The target is cytochrome c oxidase assembly factor 6 from Cantharellales.

Target sequence: MSTPVAPSREDRKRCWESRDIYFSCLDAAQVVVPGEEGTKCDAQKKAYGTDCAKSWVDYFNKRRVLAERQKATLKEVERQRLEAEAKGFRR

Starting minibinder: SLNMSREEFEEKLRELERNFEQAMKGVREDGEDGEEYMRELTGLFEYILEEVPEEYRPEFRRKFRELLREFMRVMRQ

Structure prediction before any mutation:
């Protein structure tokens, strides 16, 4: 009786590559949260969910959302800084 | 809010071990980016740790530190 095949190095690379392909598709669709793209990116999403173990999918999705929200926060801080400089409040 | 059996926890330990073993093999044998692996594995560890009941967290942290130490040794070679 064979045991389940342990993930190989090629399986891990496939997971990370499928992640990048799916997230690139989300970027092109201007969607931040995986799952909110509707029917866009269906093939990429399916490959990603097939190629990656659930723990990796959950982690990568959470990481993406947090990173994109951090980017939005940093852009707002920079905008407020530039606005203050334009009004002469700096220093 | 988290309910995880001992068996489910041991599955998380084995998952962490396998990922580190694969990463070390990739760095040692194929010259893959050890820093990228370290960031990804640390992130995975932190994510899984949030799901681990408090009673298992010290054991999970000890395992992670052991694996990370070994991984860093491989990266230095």
């Amino acid at each position: 009786m064979s045991t389940p095949v342990a993930p190989s190095r090629e399986d891990r690379k496939r997971c990370w590559e499928s992640r990048d392909i799916y997230f690139s598709c989300l970027d092109a669709a201007q969607v931040v949260v995986p799952g909110e793209e509707g029917t866009k990116c269906d093939a990429q999403k399916k490959a990603y969910g097939t190629d990656c173990a659930k723990s990796w999918v959950d982690y990568f999705n959470k990481r993406r959302v947090l990173a994109e929200r951090q980017k939005a926060t940093l852009k707002e801080v920079e905008r407020q800084r530039l606005e203050a400089e334009a009004k002469g409040f700096r220093r | 809010s988290l309910n995880m059996s001992r068996e489910e926890f041991e599955e998380k330990l084995r998952e962490l071990e396998r990922n580190f073993e694969q990463a070390m093999k990739g760095v040692r044998e194929d010259g893959e980016d050890g820093e990228e692996y370290m960031r990804e594995l640390t992130g995975l560890f932190e994510y899984i740790l949030e799901e681990v009941p408090e009673e298992y967290r010290p054991e999970f942290r000890r395992k992670f530190r052991e694996l990370l130490r070994e991984f860093m040794r491989v990266m230095r070679q």

All structures and binding changes here come from a computational model that scores predicted interfaces, and none is measured.

## Variant 1: E40Y

Binder Glu40, in helix 2, lies against the target's Trp16 and Trp56, forms salt bridges with its Arg19 and Arg63, and hydrogen-bonds to its Tyr59. E40Y is predicted to destabilize the complex. The model cannot place this variant reliably, perhaps because a bulky, neutral ring cannot balance the arginines' charge.

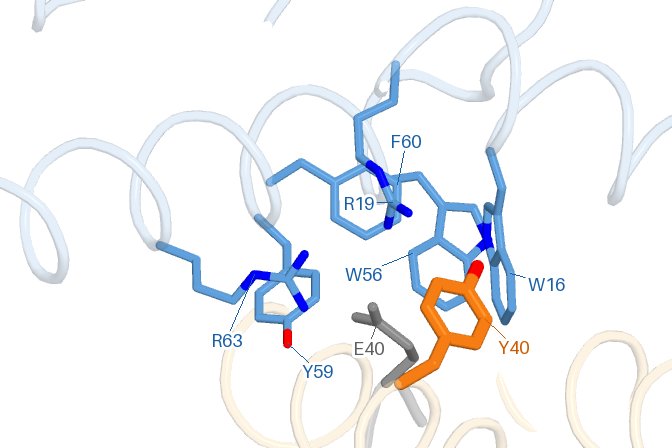
E40Y overlaid on the starting pose near target Trp16, Arg19, Trp56 and Arg63, with the old side chain gray, the new one orange and target residues blue. Each close-up shows one of several predicted models, with close polar atoms joined by dashes; the description keeps to bonds found in a majority of the models.

## Variant 2: K12H

Binder Lys12, in helix 1, only grazes target Ser55. With K12H, predicted binding is improved, and this variant becomes the template. His12 makes no lasting contact, while binder Glu32 gains packing and a salt bridge with target Arg9. Shedding positive charge may suit this basic target, but the contacts give no direct explanation.

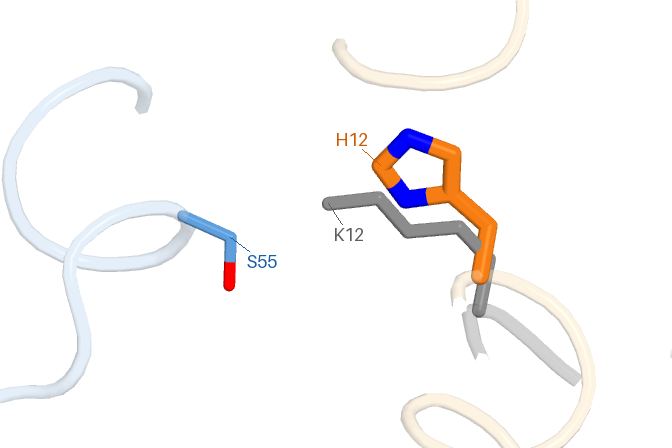
K12H beside target Ser55.

## Variant 3: N19F, G43V

Binder Asn19, in helix 1, packs against and hydrogen-bonds to target Trp56, while Gly43 in helix 2 brushes target Tyr59. The double mutant ranks far lower. Its binding mode is uncertain, and either larger side chain could crowd the target's aromatic residues.

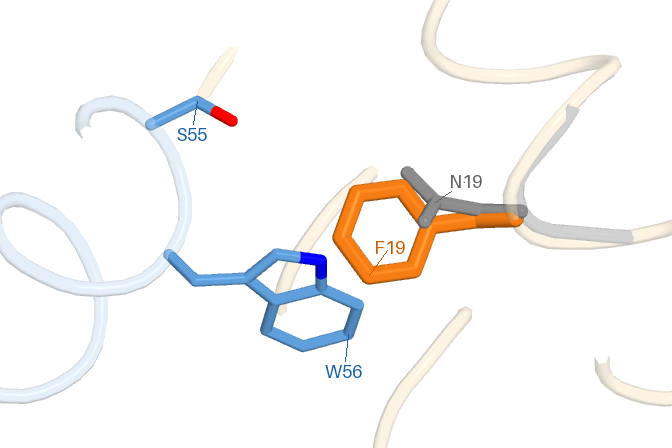
N19F overlaid on the template's pose near target Ser55 and Trp56.

## Variant 4: R18S, Q22I

In binder helix 1, Arg18 has no stable target contact, whereas Gln22 rests against target Pro7 and Arg12 and makes a backbone hydrogen bond with the latter. Computed binding goes up, and both mutations join the template.

Ser18 lightly touches target Ala6 and Pro7, and Ile22 covers target Pro7, Ser8, Arg9 and Arg12. Binder Lys25 now packs against target Arg9 and Glu29 pairs with its charge, as Asp30 loses its packing there and Glu32 lets go. Broader nonpolar contact and reduced positive charge could both help.

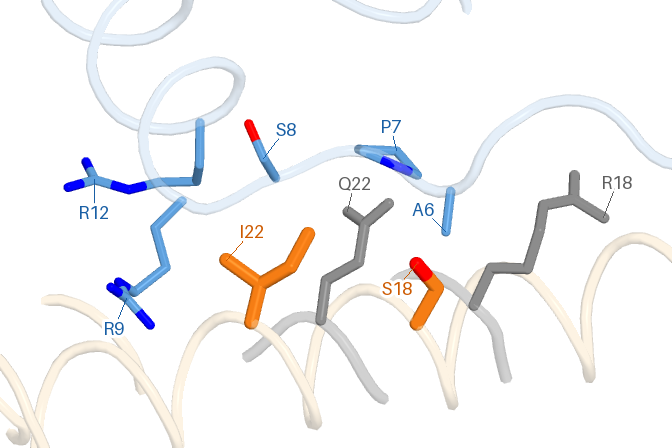
Q22I and R18S with target Ala6, Pro7, Ser8, Arg9 and Arg12.

## Variant 5: E15D, Y47F

Binder Glu15, in helix 1, hydrogen-bonds to target Ser55, and Tyr47 in helix 2 lies along target Asp58, Tyr59 and Lys62. This variant is far inferior by the score. Phe47 keeps the same neighbors, but Asp15 loses the hydrogen bond, and binder Ile22 and Lys25 lose packing around target Arg9. Aspartate's shorter reach is a plausible cause, though the mutations are not separated here.

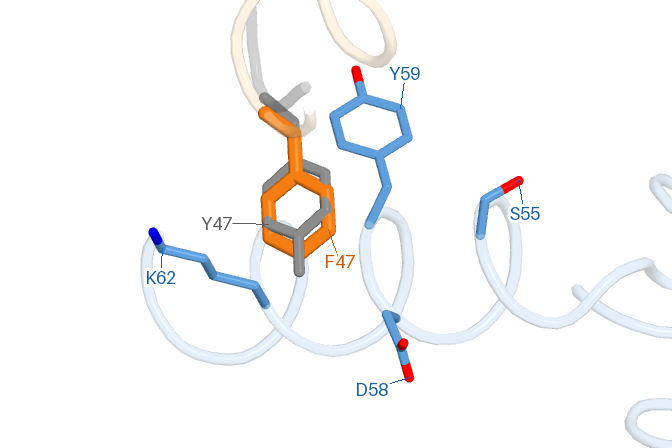
Y47F with target Ser55, Asp58, Tyr59 and Lys62.

## Variant 6: K25E, Y47F, R57K

Binder Lys25, in helix 1, sits against target Arg9, Tyr47 meets target Asp58, Tyr59 and Lys62, and Arg57 in helix 3 has no steady partner. The combination is predicted to stabilize the complex and is carried forward as the template.

Glu25 keeps the packing and adds a salt bridge to target Arg9, while contacts at 47 and 57 stay as they were. Turning repulsion into attraction is the likeliest reason, although no mutation is tested alone.

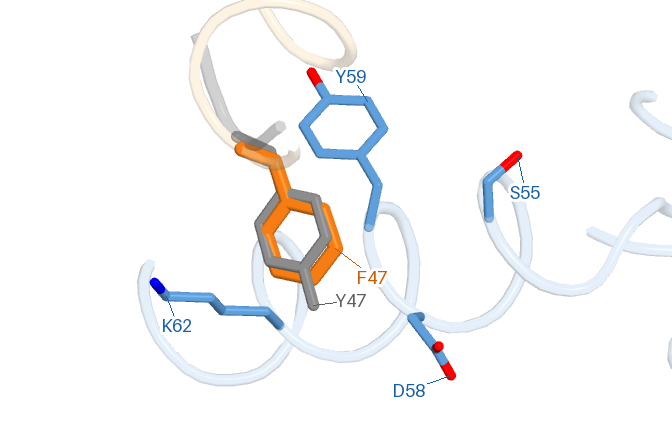
Y47F against target Ser55, Asp58, Tyr59 and Lys62.

## Variant 7: E32Q

From the loop between helices 1 and 2, binder Glu32 forms salt bridges with target Arg12 and Lys13. Computed binding goes down sharply with E32Q. Gln32 manages only a hydrogen bond to target Arg12. Since the two side chains are similar in size, the negative charge appears to be what matters.

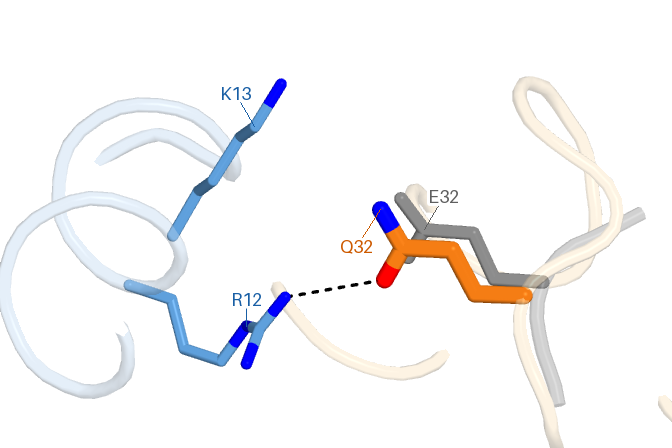
E32Q with target Arg12 and Lys13.

## Variant 8: F47W

Binder Phe47 rests on target Asp58, Tyr59 and Lys62. F47W ranks lower than the template. Trp47 touches the same residues, so the contacts do not explain the drop; the larger ring may simply fit less well.

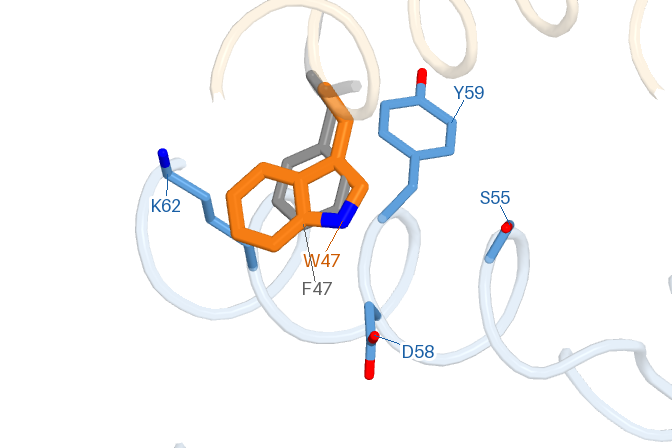
F47W with target Ser55, Asp58, Tyr59 and Lys62.

## Variant 9: L41K

Binder Leu41, in helix 2, makes nonpolar contact with target Trp56. With L41K, predicted binding is greatly reduced. No dependable arrangement of the complex emerges, probably because lysine brings a charge into a hydrophobic patch on an already basic surface.

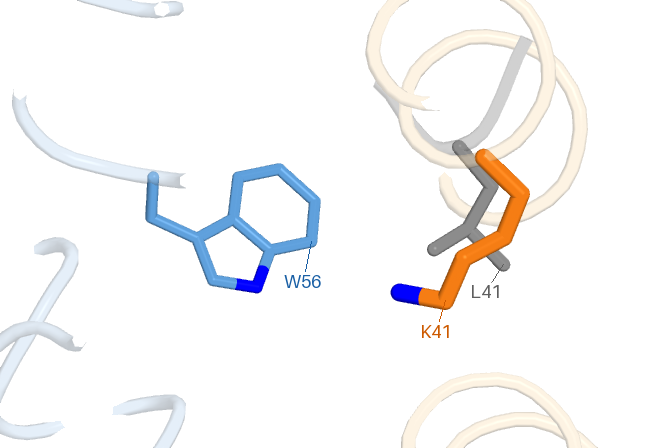
L41K beside target Trp56.

## Variant 10: E15D, G26A, E51K

Binder Glu15 hydrogen-bonds to target Ser55, Gly26 in helix 1 skims target Arg9, and Glu51 in helix 2 has no regular contact. The triple mutant is inferior by the score. Ala26 settles against target Arg9 and Lys51 finds no partner, while Asp15 again misses target Ser55. The lost bond or the added positive charge could be responsible.

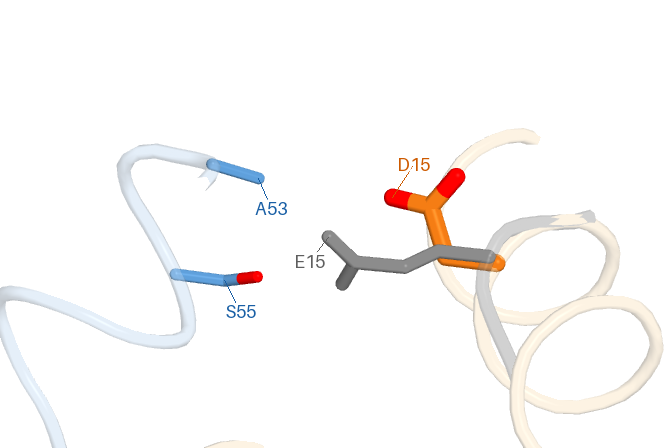
E15D near target Ala53 and Ser55.

## Variant 11: N19G

In the current template, binder Asn19 leans on target Trp56. N19G is predicted to destabilize the complex strongly. Gly19 loses that contact and only brushes target Arg12, and a new hydrogen bond from binder His12 to target Ser55 does not compensate. Glycine probably leaves a gap beside the tryptophan and may loosen the helix.

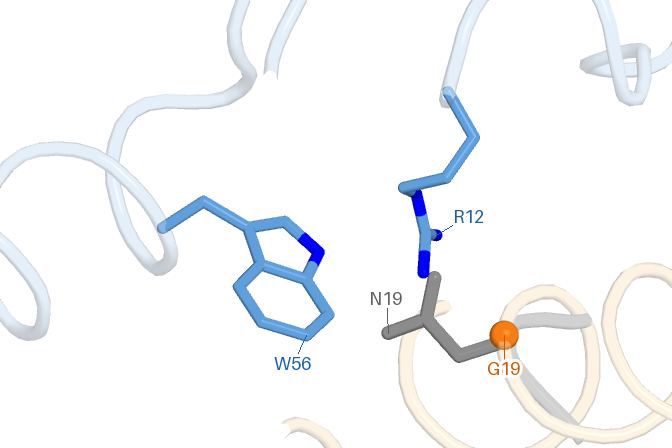
N19G with target Arg12 and Trp56.

## Variant 12: E15D, E29Q, E40D

Binder Glu15 bonds to target Ser55, Glu29 in helix 1 pairs with target Arg9, and Glu40 spans the target's Trp16, Trp56, Arg19 and Arg63. The variant ranks much lower. Its pose is unreliable, so blame cannot be assigned, but each mutation takes reach or charge from an interacting glutamate.

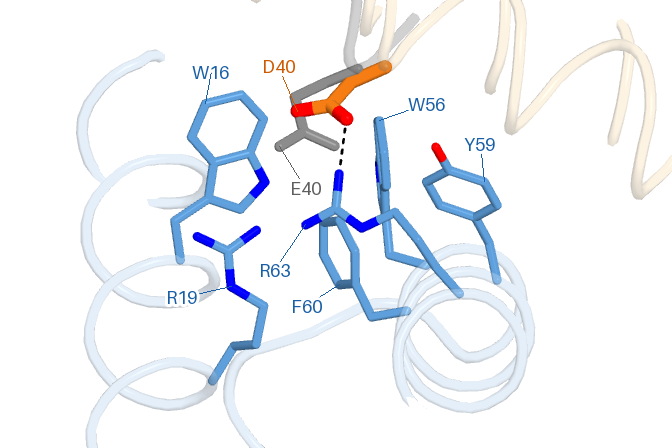
E40D with target Trp16, Arg19, Trp56, Tyr59 and Arg63.

## Variant 13: N19G, M24I

Binder Asn19 contacts target Trp56, while Met24 in helix 1 does not engage the target. Predicted binding is heavily reduced. Gly19 again loses the tryptophan, and Ile24 gains nothing. Binder Glu32 trades target Arg12 for Arg9, and binder Tyr37 loses its hydrogen bond to target Arg12. N19G alone causes a large drop, so it probably suffices here.

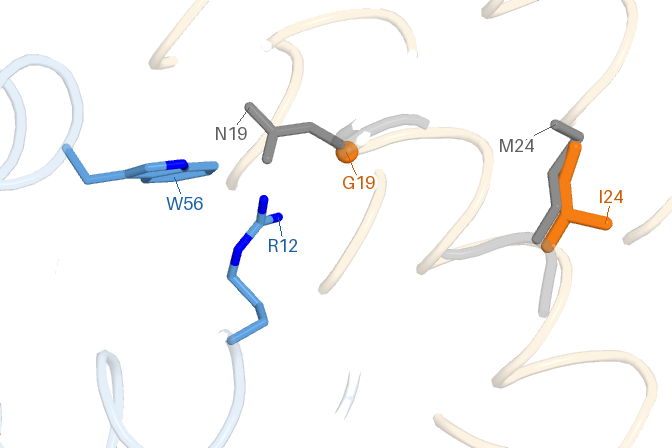
N19G and M24I, with target Arg12 and Trp56.

## Variant 14: I22A

Binder Ile22 covers target Pro7, Ser8, Arg9 and Arg12. Computed binding goes down with I22A. Ala22 makes only faint contact with those residues, and the variant falls short even though binder Asn19 regains its hydrogen bond to target Trp56. Isoleucine's nonpolar bulk therefore seems useful here.

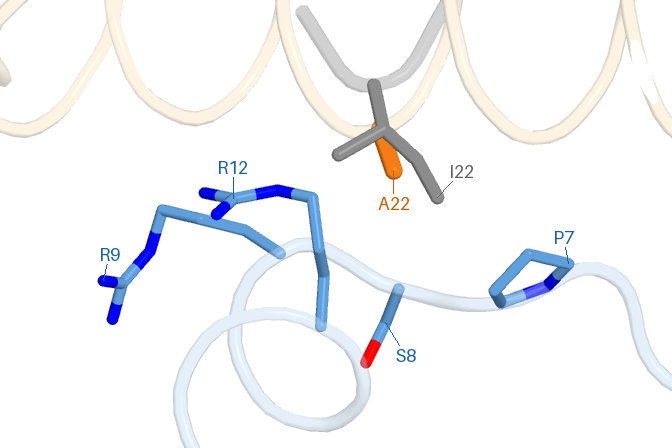
I22A with target Pro7, Ser8, Arg9 and Arg12.

## Variant 15: E25D, D30F, L44I

Binder Glu25 and Asp30, both in helix 1, form salt bridges with target Arg9, and Leu44 in helix 2 nestles against target Ser55, Trp56 and Tyr59. The set is predicted to destabilize the complex.

Ile44 keeps its neighbors, but Asp25 loses contact and Phe30 offers only packing. Binder Glu29 also loses its salt bridge to target Arg9, as Glu32 moves there from target Lys13. Thinning the acidic cluster around that arginine is the likely cost.

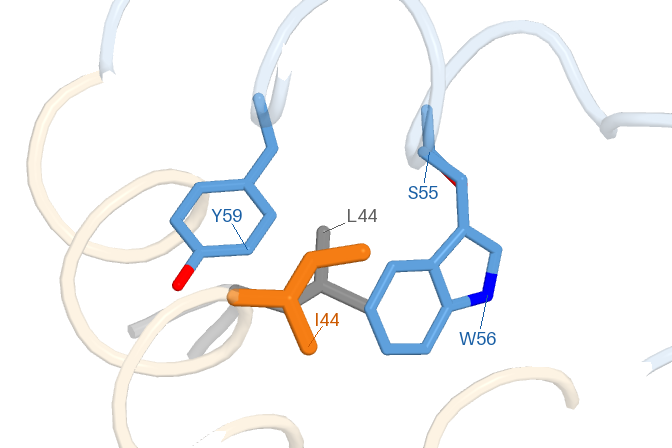
L44I with target Ser55, Trp56 and Tyr59.

## Variant 16: Y37L

Binder Tyr37, in helix 2, lies against target Arg12 and Trp16 and hydrogen-bonds to the arginine. With Y37L, predicted binding is essentially unchanged, and the template keeps tyrosine. Leu37 preserves the packing without the hydrogen bond, while nearby contacts shuffle. Nonpolar coverage may matter more here than the hydroxyl.

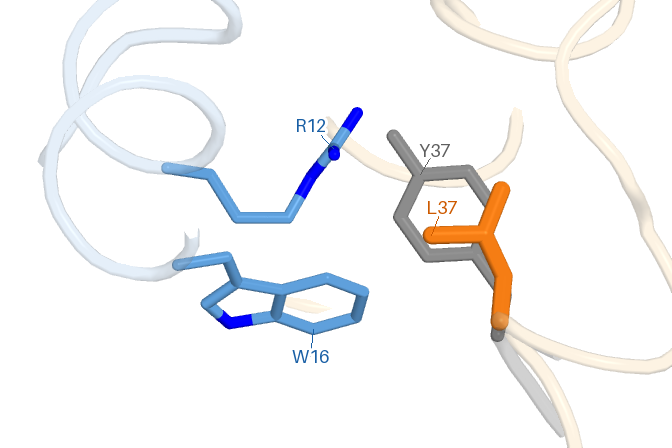
Y37L with target Arg12 and Trp16.

## Variant 17: N19G, G26A

Binder Asn19 sits against target Trp56, and Gly26 just reaches target Arg9. The pair is markedly inferior by the score. Gly19 has no persistent contact, Ala26 stays marginal, and binder Ile22 loses its packing with target Pro7, Ser8 and Arg9. As before, removing the side chain at 19 is the probable cause.

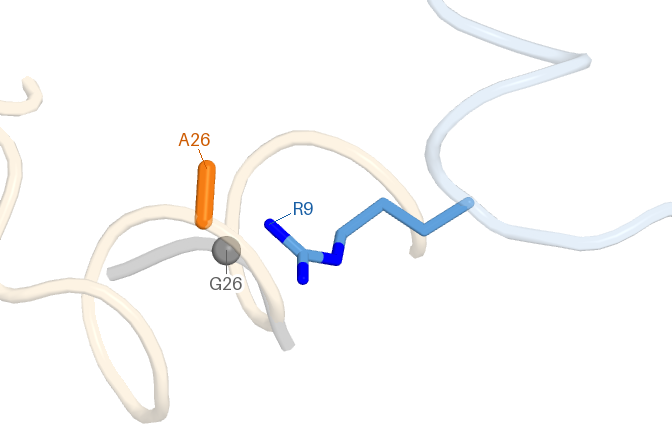
G26A beside target Arg9.

## Variant 18: E25A, E40Q, L41F

Binder Glu25 pairs with target Arg9, Glu40 pairs with target Arg19 and Arg63 beside the tryptophans, and Leu41 touches target Trp56. Computed binding goes down steeply. The model finds no trustworthy placement, which could reflect the lost charges, crowding by Phe41, or both.

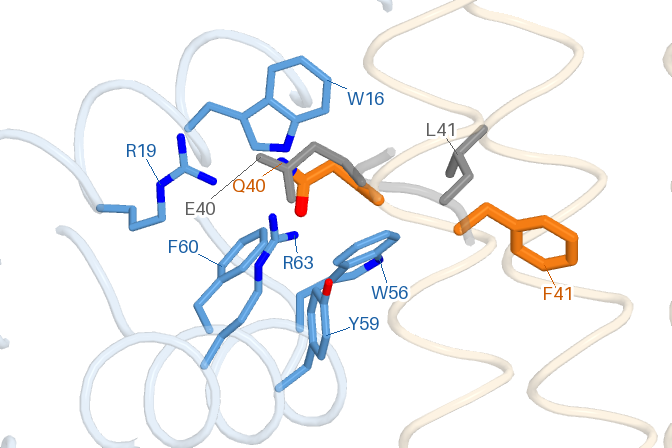
E40Q and L41F with target Trp16, Arg19, Trp56, Tyr59 and Arg63.

## Variant 19: I22L, E40P, F47Y

Binder Ile22 lies over the target's Pro7 to Arg9 stretch and Arg12, Glu40 engages its Trp16, Trp56, Arg19 and Arg63, and Phe47 meets its Asp58, Tyr59 and Lys62. This variant ranks far below the template. Its pose is unresolved. Pro40 is the main suspect, since proline removes the charge and tends to disrupt a helix, but its effect is not isolated.

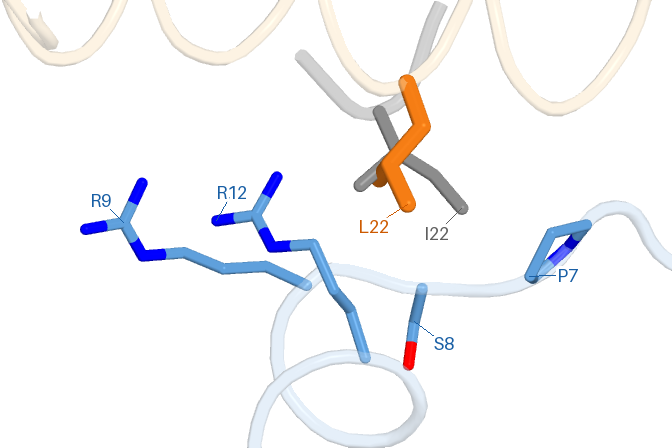
I22L with target Pro7, Ser8, Arg9 and Arg12.

## The final design

The best design is variant 6, which carries K12H, R18S, Q22I, K25E, Y47F and R57K. It ranks far higher than the starting binder, and its interface is predicted with confidence.

Final sequence: SLNMSREEFEEHLRELESNFEIAMEGVREDGEDGEEYMRELTGLFEFILEEVPEEYKPEFRRKFRELLREFMRVMRQ

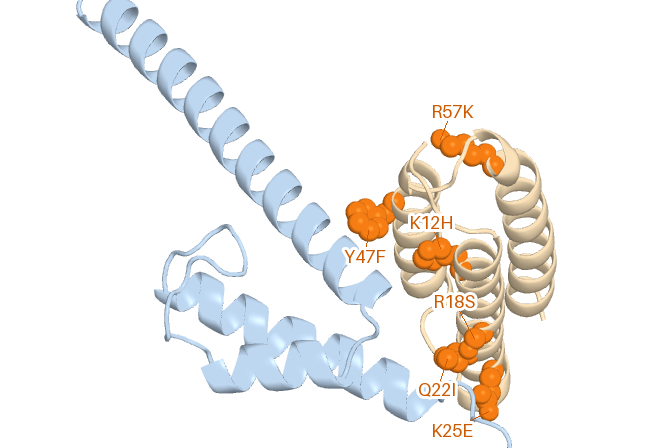
The final complex, with the target pale blue, the binder pale orange and side chains that differ from the start as orange spheres.

## What this target wants

The predictions favor a hydrophobic center flanked by acidic side chains. Binder Asn19, Leu41 and Leu44 surround target Trp56, and Ile22 covers the stretch from target Pro7 to Arg9. Binder position 37 accepts tyrosine or leucine against target Arg12 and Trp16, while position 47 does better with phenylalanine than tryptophan beside target Tyr59.

Around this center, binder Glu25, Glu29 and Asp30 meet target Arg9, Glu32 meets target Arg12 and Lys13, Glu40 meets target Arg19 and Arg63, and Glu50 meets target Lys62. Binder Glu15 reaches target Ser55, which aspartate does not.

Single mutations argue against glycine at binder position 19, alanine at 22, glutamine at 32, tyrosine at 40 and lysine at 41. Combined mutations suggest, less firmly, keeping the glutamates at 15, 25 and 40 at full length, and avoiding added positive charge or a proline within helix 2.